Student: The target is an IstB-like ATP-binding domain-containing protein from Streptosporangiales.

Target sequence: MITPLDDWQDQRRLRRLAEFQARRPLLLRHKGPLRDEIAEWGSRLFDGTARTMVLVGGTGTTKTWSLWEVLERAVAAGYADTIVFATAADWQEAVGPPVDRQALRVMRRAGVLVLDDFGSTRINEWAVDCLSPVVDERWSWGRPTGITSNLEDFDEALGERAERITSRLGHEATVVVLDGADRRAAG

Starting binder: SLEVFDEGLEPDADFVVEFHERYEQEVRDAIESGASGEEVAEIRRRWAREFARLEKVVRRDVAIAAKLQ

Backbone model:
């Protein structure tokens, strides 16, 4: 029997899916296969066991597409918490100067945080100092974070300057190395 | 400039009112149909569980709602 709350939750799911689809960038709306490891991370959003997932390698927009795709599938399945996408420009703006404390607070508290294009440019000590509390809180409370990086040597590029961040991100993290296969040719 | 997806996480006031009205109507209908005290008590226990579910949805969204105030 469908209760009033069940009906409301289903209507919420449909509204949220429609809004998510409308805000998904046009160039990322193509259909294609999703890696099993990424889909598994998405399923773990529902029992609270999803942690950090880092996508490295691949071609063009494949990593960013994969995060939009897995999160769209989660919303379609009823995921009902805040999802925040921070592009390279967004998190660079949030760390400032001046620091956008409200933006950093939103990033700390989001149900899912996506850090897109993280580590693709040099990350300085200021950015590390601003983002470390975000990463620490999300790790401490088990809040899932999805990260994309264009650098094939993500750990090497960040390890020395950002060891505090990479240590937290790497603990229990799912690292998915996307090969150079061109998914556009397959679809 | 962050892309924040928090659409519709919290039920609106109209839904909460309608939720309450459906509870009261079910109790009233049972009493008018001659339900025993135990039958009415069972209806109230079922709805207590539904109200507890509703409260969890509202509490989960408190931080988001506080930002909108």
């Amino acid at each position: 029997m469908i209760t009033p709350l069940d009906d409301w939750q289903d209507q919420r799911r449909l509204r949220r899916l429609a809004e998510f689809q409308a805000r998904r960038p046009l160039l990322l709306r193509h259909k294609g296969p999703l890696r099993d490891e990424i889909a598994e991370w998405g399923s773990r959003l529902f029992d609270g066991t999803a942690r950090t997932m880092v996508l490295v390698g691949g071609t063009g927009t494949t990593k960013t597409w994969s995060l939009w795709e897995v999160l769209e599938r989660a919303v379609a399945a009823g995921y009902a918490d805040t999802i925040v996408f921070a592009t390279a420009a967004d998190w660079q703006e949030a760390v400032g100067p001046p620091v956008d404390r409200q933006a950093l607070r939103v990033m700390r508290r989001a149900g899912v945080l996506v850090l897109d294009d993280f580590g693709s440019t040099r990350i300085n000590e200021w950015a590390v100092d601003c983002l470390s509390p975000v990463v620490d809180e999300r790790w401490s409370w088990g809040r899932p974070t999805g990260i994309t990086s264009n650098l094939e040597d993500f750990d090497e590029a960040l390890g020395e300057r950002a060891e505090r961040i990479t240590s937290r991100l790497g603990h229990e993290a799912t690292v998915v190395v996307l090969d150079g296969a061109d998914r556009r040719a397959a679809g | 400039s962050l892309e924040v997806f928090d659409e519709g996480l919290e039920p609106d006031a109209d839904f909460v009112v309608e939720f309450h009205e459906r509870y009261e109507q079910e109790v009233r209908d049972a009493i008018e149909s001659g339900a025993s005290g135990e039958e009415v008590a069972e209806i109230r226990r079922r709805w207590a569980r539904e109200f507890a579910r509703l409260e969890k949805v509202v509490r989960r969204d408190v931080a988001i709602a506080a930002k909108l105030q």

Tutor: Every structure and binding outcome here is a prediction, with no experimental measurement behind it.

Student: The first step combines L2K, E3L and K67V. What do these replace, and what happens?

Tutor: Binder Leu2 lies against target Val84, Ala86, Ala103, Val106 and Met107. Binder Glu3 pairs its backbone with target Phe85 and forms a salt bridge to Arg23, while binder Lys67 has no lasting contact. Predicted binding is reduced, and the variant cannot be placed reliably. Lysine probably suits that hydrophobic patch poorly, though the replacements are not separated.

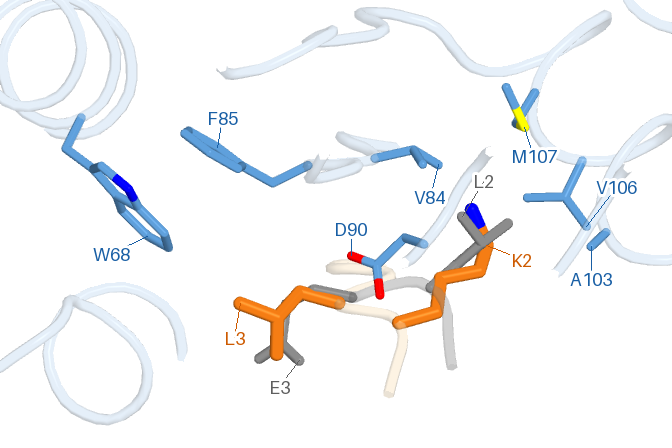
L2K and E3L near target Val84, Phe85 and Val106, with old side chains gray, new ones orange and target residues blue. The close-ups each come from a single predicted structure, whose polar contacts are dashed; the discussion ignores those that don't recur across predictions.

Student: What about K67G alone, at that free position in the binder's second helix?

Tutor: Predicted binding is essentially unchanged. Glycine finds no steady partner either, so the start remains the working design.

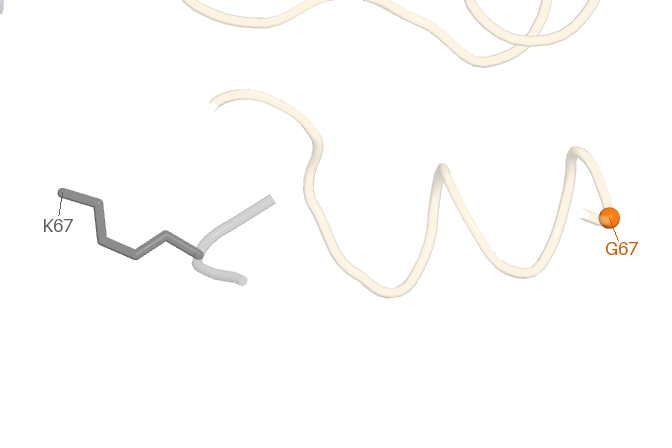
K67G, with the old binder laid onto the new pose and no target residue close enough to draw.

Student: And V4L with K67L?

Tutor: Val4, in the binder's strand, touches target Val84, and its backbone hydrogen-bonds to Arg23. The predicted effect is negative, with no dependable bound arrangement. Since position 67 tolerates glycine, crowding by Leu4 is a plausible cause, but unproven.

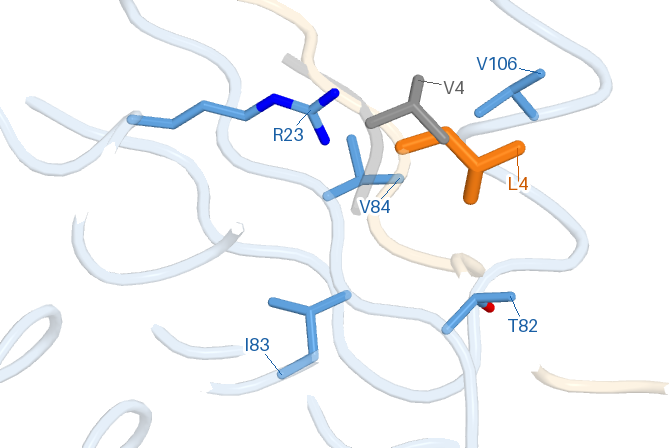
V4L beside target Arg23, Val84 and Val106.

Student: How do F19E, E50D and L54R fare together?

Tutor: On the binder's helices, Phe19 covers target Pro4 and Leu5, Glu50 hydrogen-bonds to target Thr3, and Leu54 meets target Leu5. Predicted binding is reduced, and the pose becomes uncertain. Putting charges around the nonpolar Pro4 and Leu5 is probably costly.

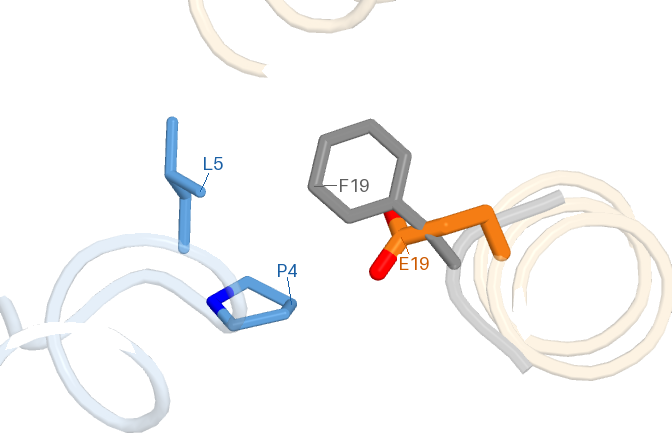
F19E near target Pro4 and Leu5, with the variant laid onto the earlier pose.

Student: The next step is F5T, R53Y and R60F. What is at stake?

Tutor: Binder Phe5 contacts target Phe20, Arg23 and Ile83, pairing backbones with the last. Binder Arg53 touches target Leu5 and forms a salt bridge to its Asp6; binder Arg60 hydrogen-bonds to target Ala80, near Arg12. The predicted effect is negative. No reliable complex emerges, perhaps because an aromatic anchor and a salt bridge go together.

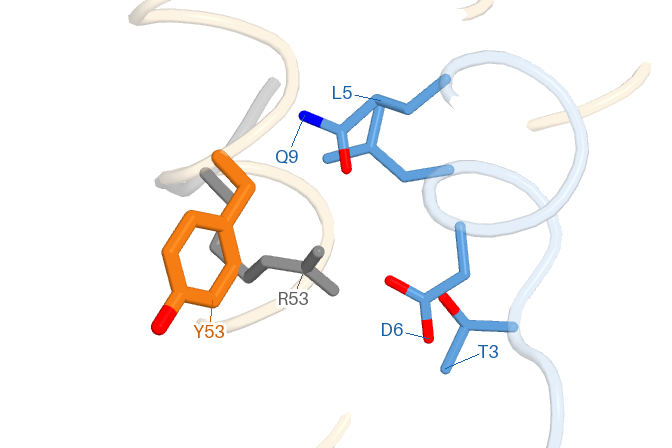
R53Y near target Leu5 and Asp6, with the variant laid onto the earlier pose.

Student: What does D6A do? The binder's Asp6 sits in a loop against target Thr82.

Tutor: Predicted binding is improved, and this becomes the working design. Alanine only grazes target Arg16 and Thr82, but its surroundings shift. Binder Gly8 gains a backbone hydrogen bond and Asp61 a salt bridge, both to target Arg12, while binder Leu9 loses contacts. The benefit may come from the loop settling differently.

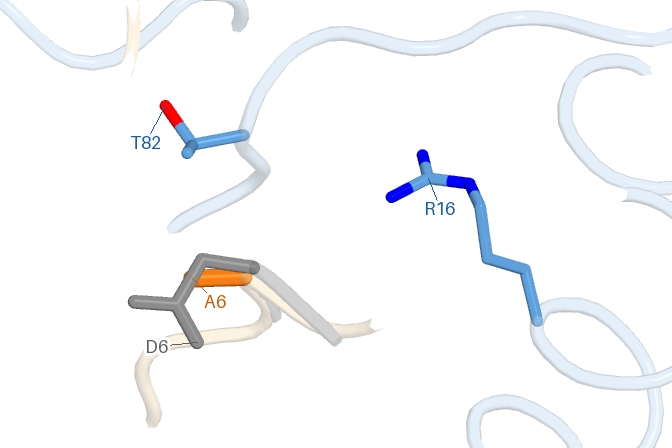
D6A beside target Arg16 and Thr82.

Student: And L2I, where the binder's leucine fills the patch around target Val84 and Val106?

Tutor: It leaves predicted binding about the same. Isoleucine keeps most of the patch, trading target Ala86 for Asp90, so a similar hydrophobic side chain seems to serve. Leu2 stays.

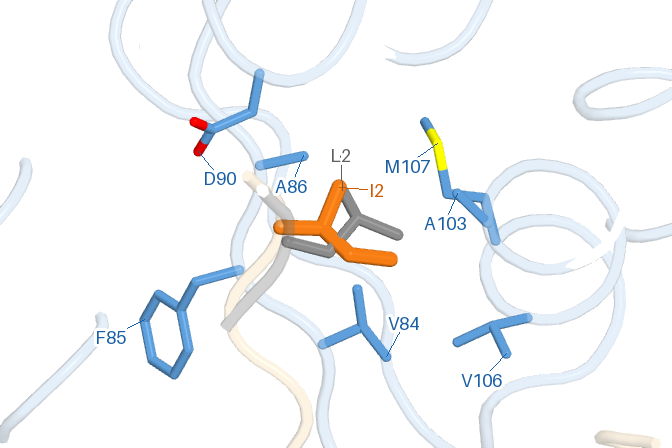
L2I among target Val84, Asp90, Val106 and Met107.

Student: What follows from R22F, R53A and V57K?

Tutor: Binder Arg22 touches target Pro4, binder Arg53 engages target Thr3, Leu5 and Asp6, and binder Val57 rests against target Trp8. Predicted binding is greatly reduced, with no trustworthy pose. Losing Arg53's polar bonds and putting a charge beside the tryptophan could both contribute.

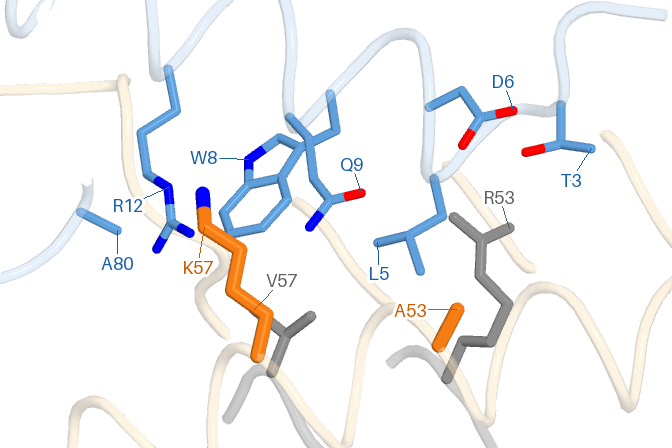
R53A and V57K near target Asp6 and Trp8, with the variant laid onto the earlier pose.

Student: How about E7D in the binder's loop?

Tutor: Glu7 makes a backbone hydrogen bond to target Arg16 and lies near the target's like-charged Glu19. The predicted effect is neutral. Aspartate preserves both features and adds a salt bridge to target Arg23, which brings no evident benefit. Glu7 is kept.

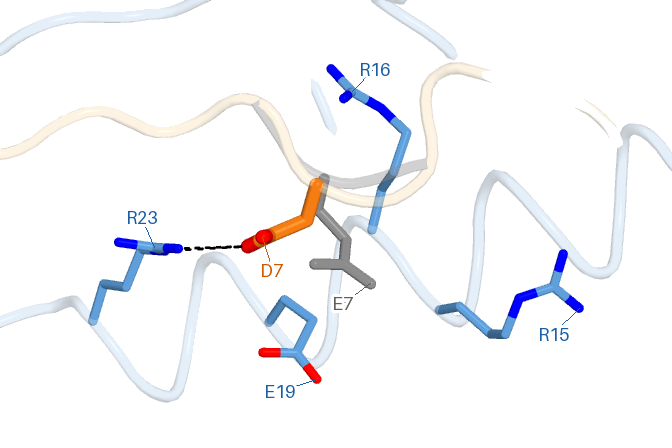
E7D near target Arg16, Glu19 and Arg23.

Student: And V57E alone, at the binder's contact with target Trp8?

Tutor: Predicted binding is reduced. Glutamate still touches Trp8 and adds a hydrogen bond to target Gln9, but binder Arg53 loses its bond to target Thr3. Partly burying a charge may cost more than the new bond returns, which would also fit the step containing Lys57.

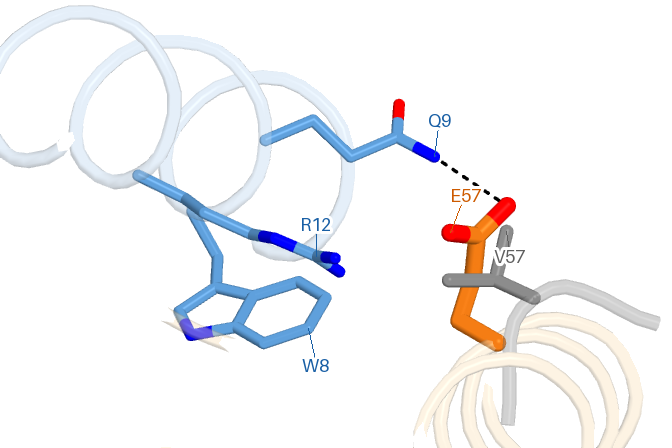
V57E beside target Trp8, Gln9 and Arg12.

Student: What happens with D12L and F19L in the binder's first helix?

Tutor: Asp12 only brushes target Trp8, while Phe19 spans target Pro4 and Leu5. The predicted effect is strongly positive, and both replacements enter the working design. Leu12 now sits against Trp8, Leu19 keeps only Pro4, and binder Glu7 gains a salt bridge to target Arg16. Hydrophobic cover for the tryptophan is a likely explanation, although neither replacement is tested alone.

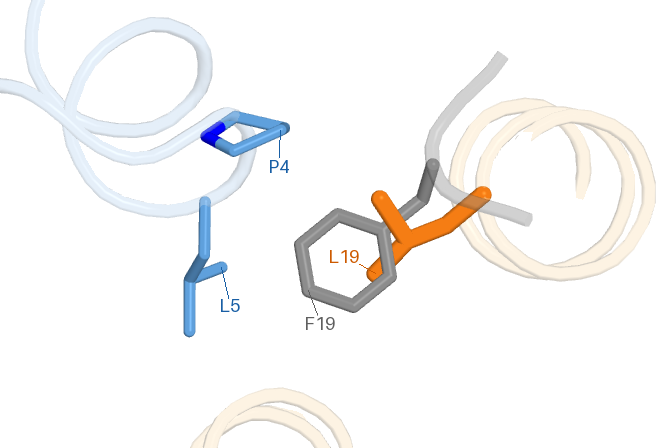
F19L beside target Pro4 and Leu5.

Student: Next is E50R. Binder Glu50 touches target Thr3 and Leu5, hydrogen-bonding to the first and to the backbone of the second.

Tutor: Here predicted binding is reduced. Arginine holds no lasting contact. These target residues lie at the start of a helix, where exposed backbone amides probably make a positive charge unwelcome.

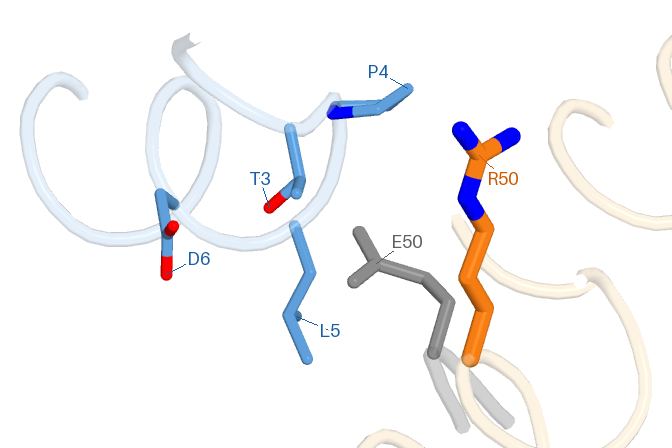
E50R near target Thr3, Pro4 and Leu5.

Student: What about E3M, given the salt bridge from binder Glu3 to target Arg23?

Tutor: Predicted binding is about unchanged. Methionine retains the backbone pairing with target Phe85 and lies against Arg23, Trp68 and Phe85. Nonpolar contact may offset the loss of that salt bridge and of the one from binder Glu7 to target Arg16. Glu3 stays.

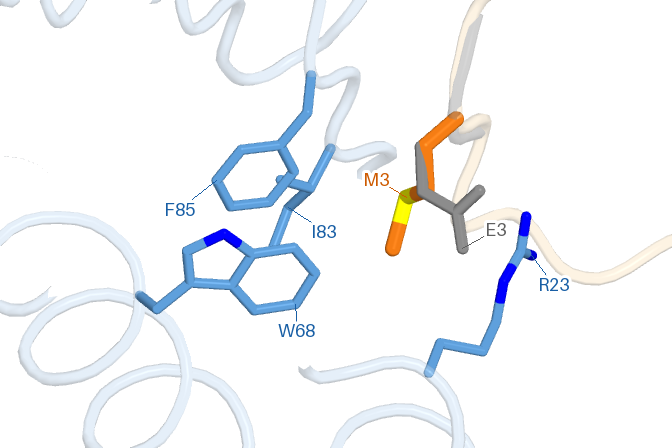
E3M among target Arg23, Trp68 and Phe85.

Student: And L2I together with L68N?

Tutor: Binder Leu2 occupies its hydrophobic patch, and Leu68, late in the second helix, touches target Thr82 and Arg109. The predicted effect is neutral, so neither is carried forward. Ile2 sits much as before, while Asn68 hydrogen-bonds to target Asp81 and Thr82, possibly compensating for lost contact with Arg109.

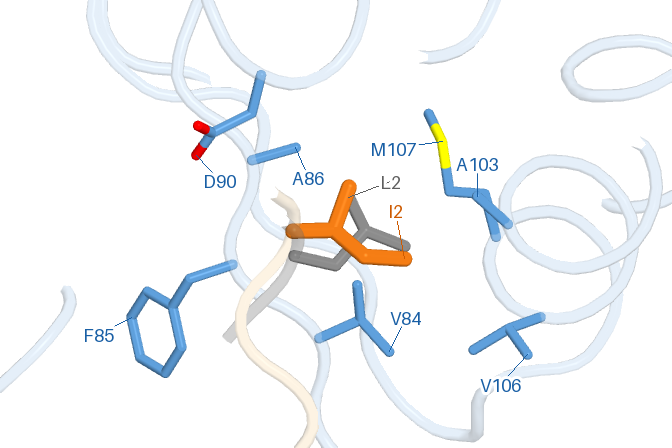
L2I near target Val84, Ala103 and Met107.

Student: How does E50M fare? It removes the binder carboxylate that bonds to target Thr3 and Leu5.

Tutor: Predicted binding holds level. Methionine lies along target Thr3, Pro4 and Leu5, suggesting that nonpolar contact can stand in for the hydrogen bonds, whereas arginine supplies neither. The working design keeps Glu50.

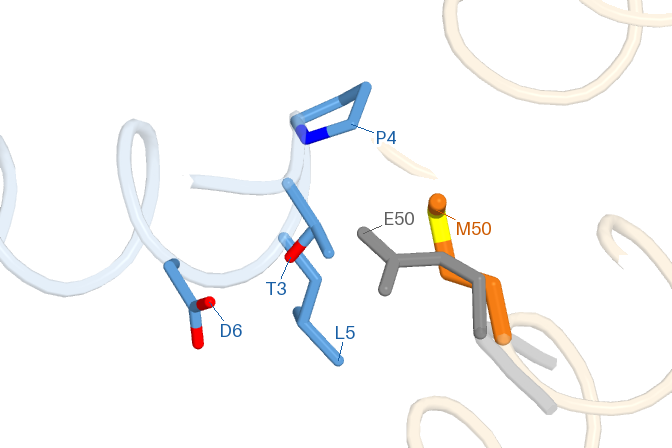
E50M beside target Thr3, Pro4 and Leu5.

Student: What comes of L19F, R22M and K67R?

Tutor: Binder Leu19 contacts target Pro4, which binder Arg22 only skims. Binder Lys67 by now forms a salt bridge to target Asp81 and hydrogen bonds with Arg109. Predicted binding is improved, giving a new working design. The restored Phe19 reaches target Leu5 again, Met22 settles against Pro4, and Arg67 repeats lysine's contacts. Fuller cover of Pro4 and Leu5 may explain the gain, but no single replacement can take the credit.

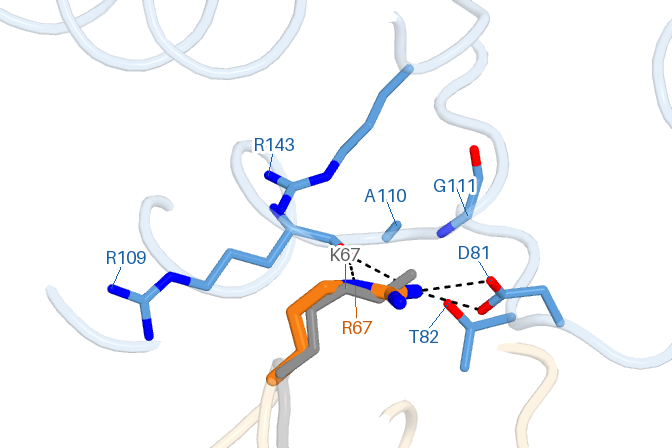
K67R near target Asp81, Arg109 and Arg143.

Student: And E7N, F15Q and R60D?

Tutor: Binder Glu7 now forms salt bridges with target Arg12, Arg15 and Arg16. Binder Phe15 touches target Leu5 and Trp8, and binder Arg60 lies near target Arg12. The predicted effect is negative. Asn7 merely touches Arg16, Gln15 hydrogen-bonds to Trp8 and Arg12 but leaves Leu5, and Asp60 finds no steady partner. Binder Leu12 also loses Trp8. The missing charge pairs and hydrophobic cover probably outweigh the new bonds.

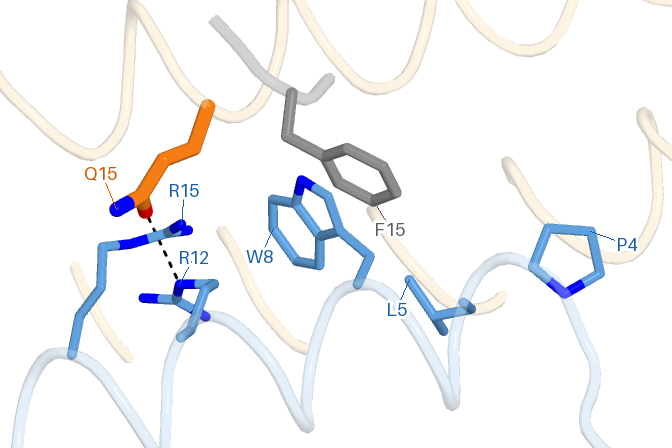
F15Q near target Leu5, Trp8 and Arg12.

Student: Which design comes out best overall?

Tutor: The working design carrying D6A, D12L, R22M and K67R, with Phe19 restored. Its predicted binding is greatly improved over the start, and its interface is modelled with confidence.

Final sequence: SLEVFAEGLEPLADFVVEFHEMYEQEVRDAIESGASGEEVAEIRRRWAREFARLEKVVRRDVAIAARLQ

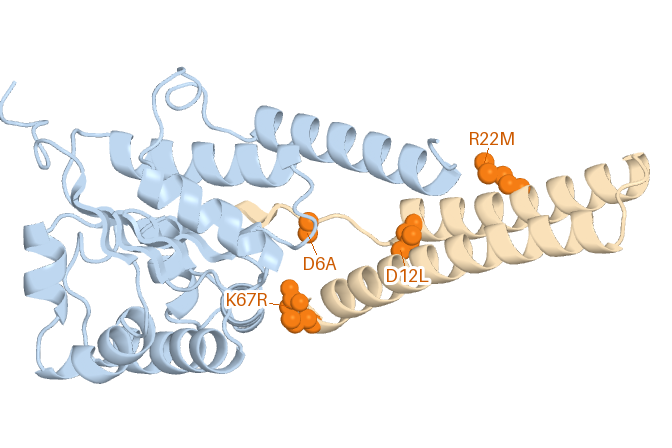
The final complex, with the target pale blue, the binder pale orange and side chains that differ from the start as orange spheres.

Student: So what does this target want from a binder?

Tutor: The predictions favor two anchoring regions. One is a short binder strand whose positions 3 and 5 pair backbones with target Phe85 and Ile83. It goes with leucine or isoleucine at 2, valine at 4 and phenylalanine at 5, while 3 accepts glutamate or methionine. The other is a hydrophobic helical face around target Pro4, Leu5 and Trp8, built from binder Leu12, Phe15, Phe19, Met22 and Leu54.

Around these, the favored design has alanine at 6, acidic residues at 7 and 61 facing the target's arginine-rich helix, and Arg53 and Arg67 facing target Asp6 and Asp81. Binder position 50 takes glutamate or methionine.

The predictions argue most directly against arginine at 50 and glutamate at 57. Combined replacements also suggest, less certainly, avoiding charged or polar side chains at 2, 5, 15, 19 and 54, extra bulk at 4, and the loss of Arg53.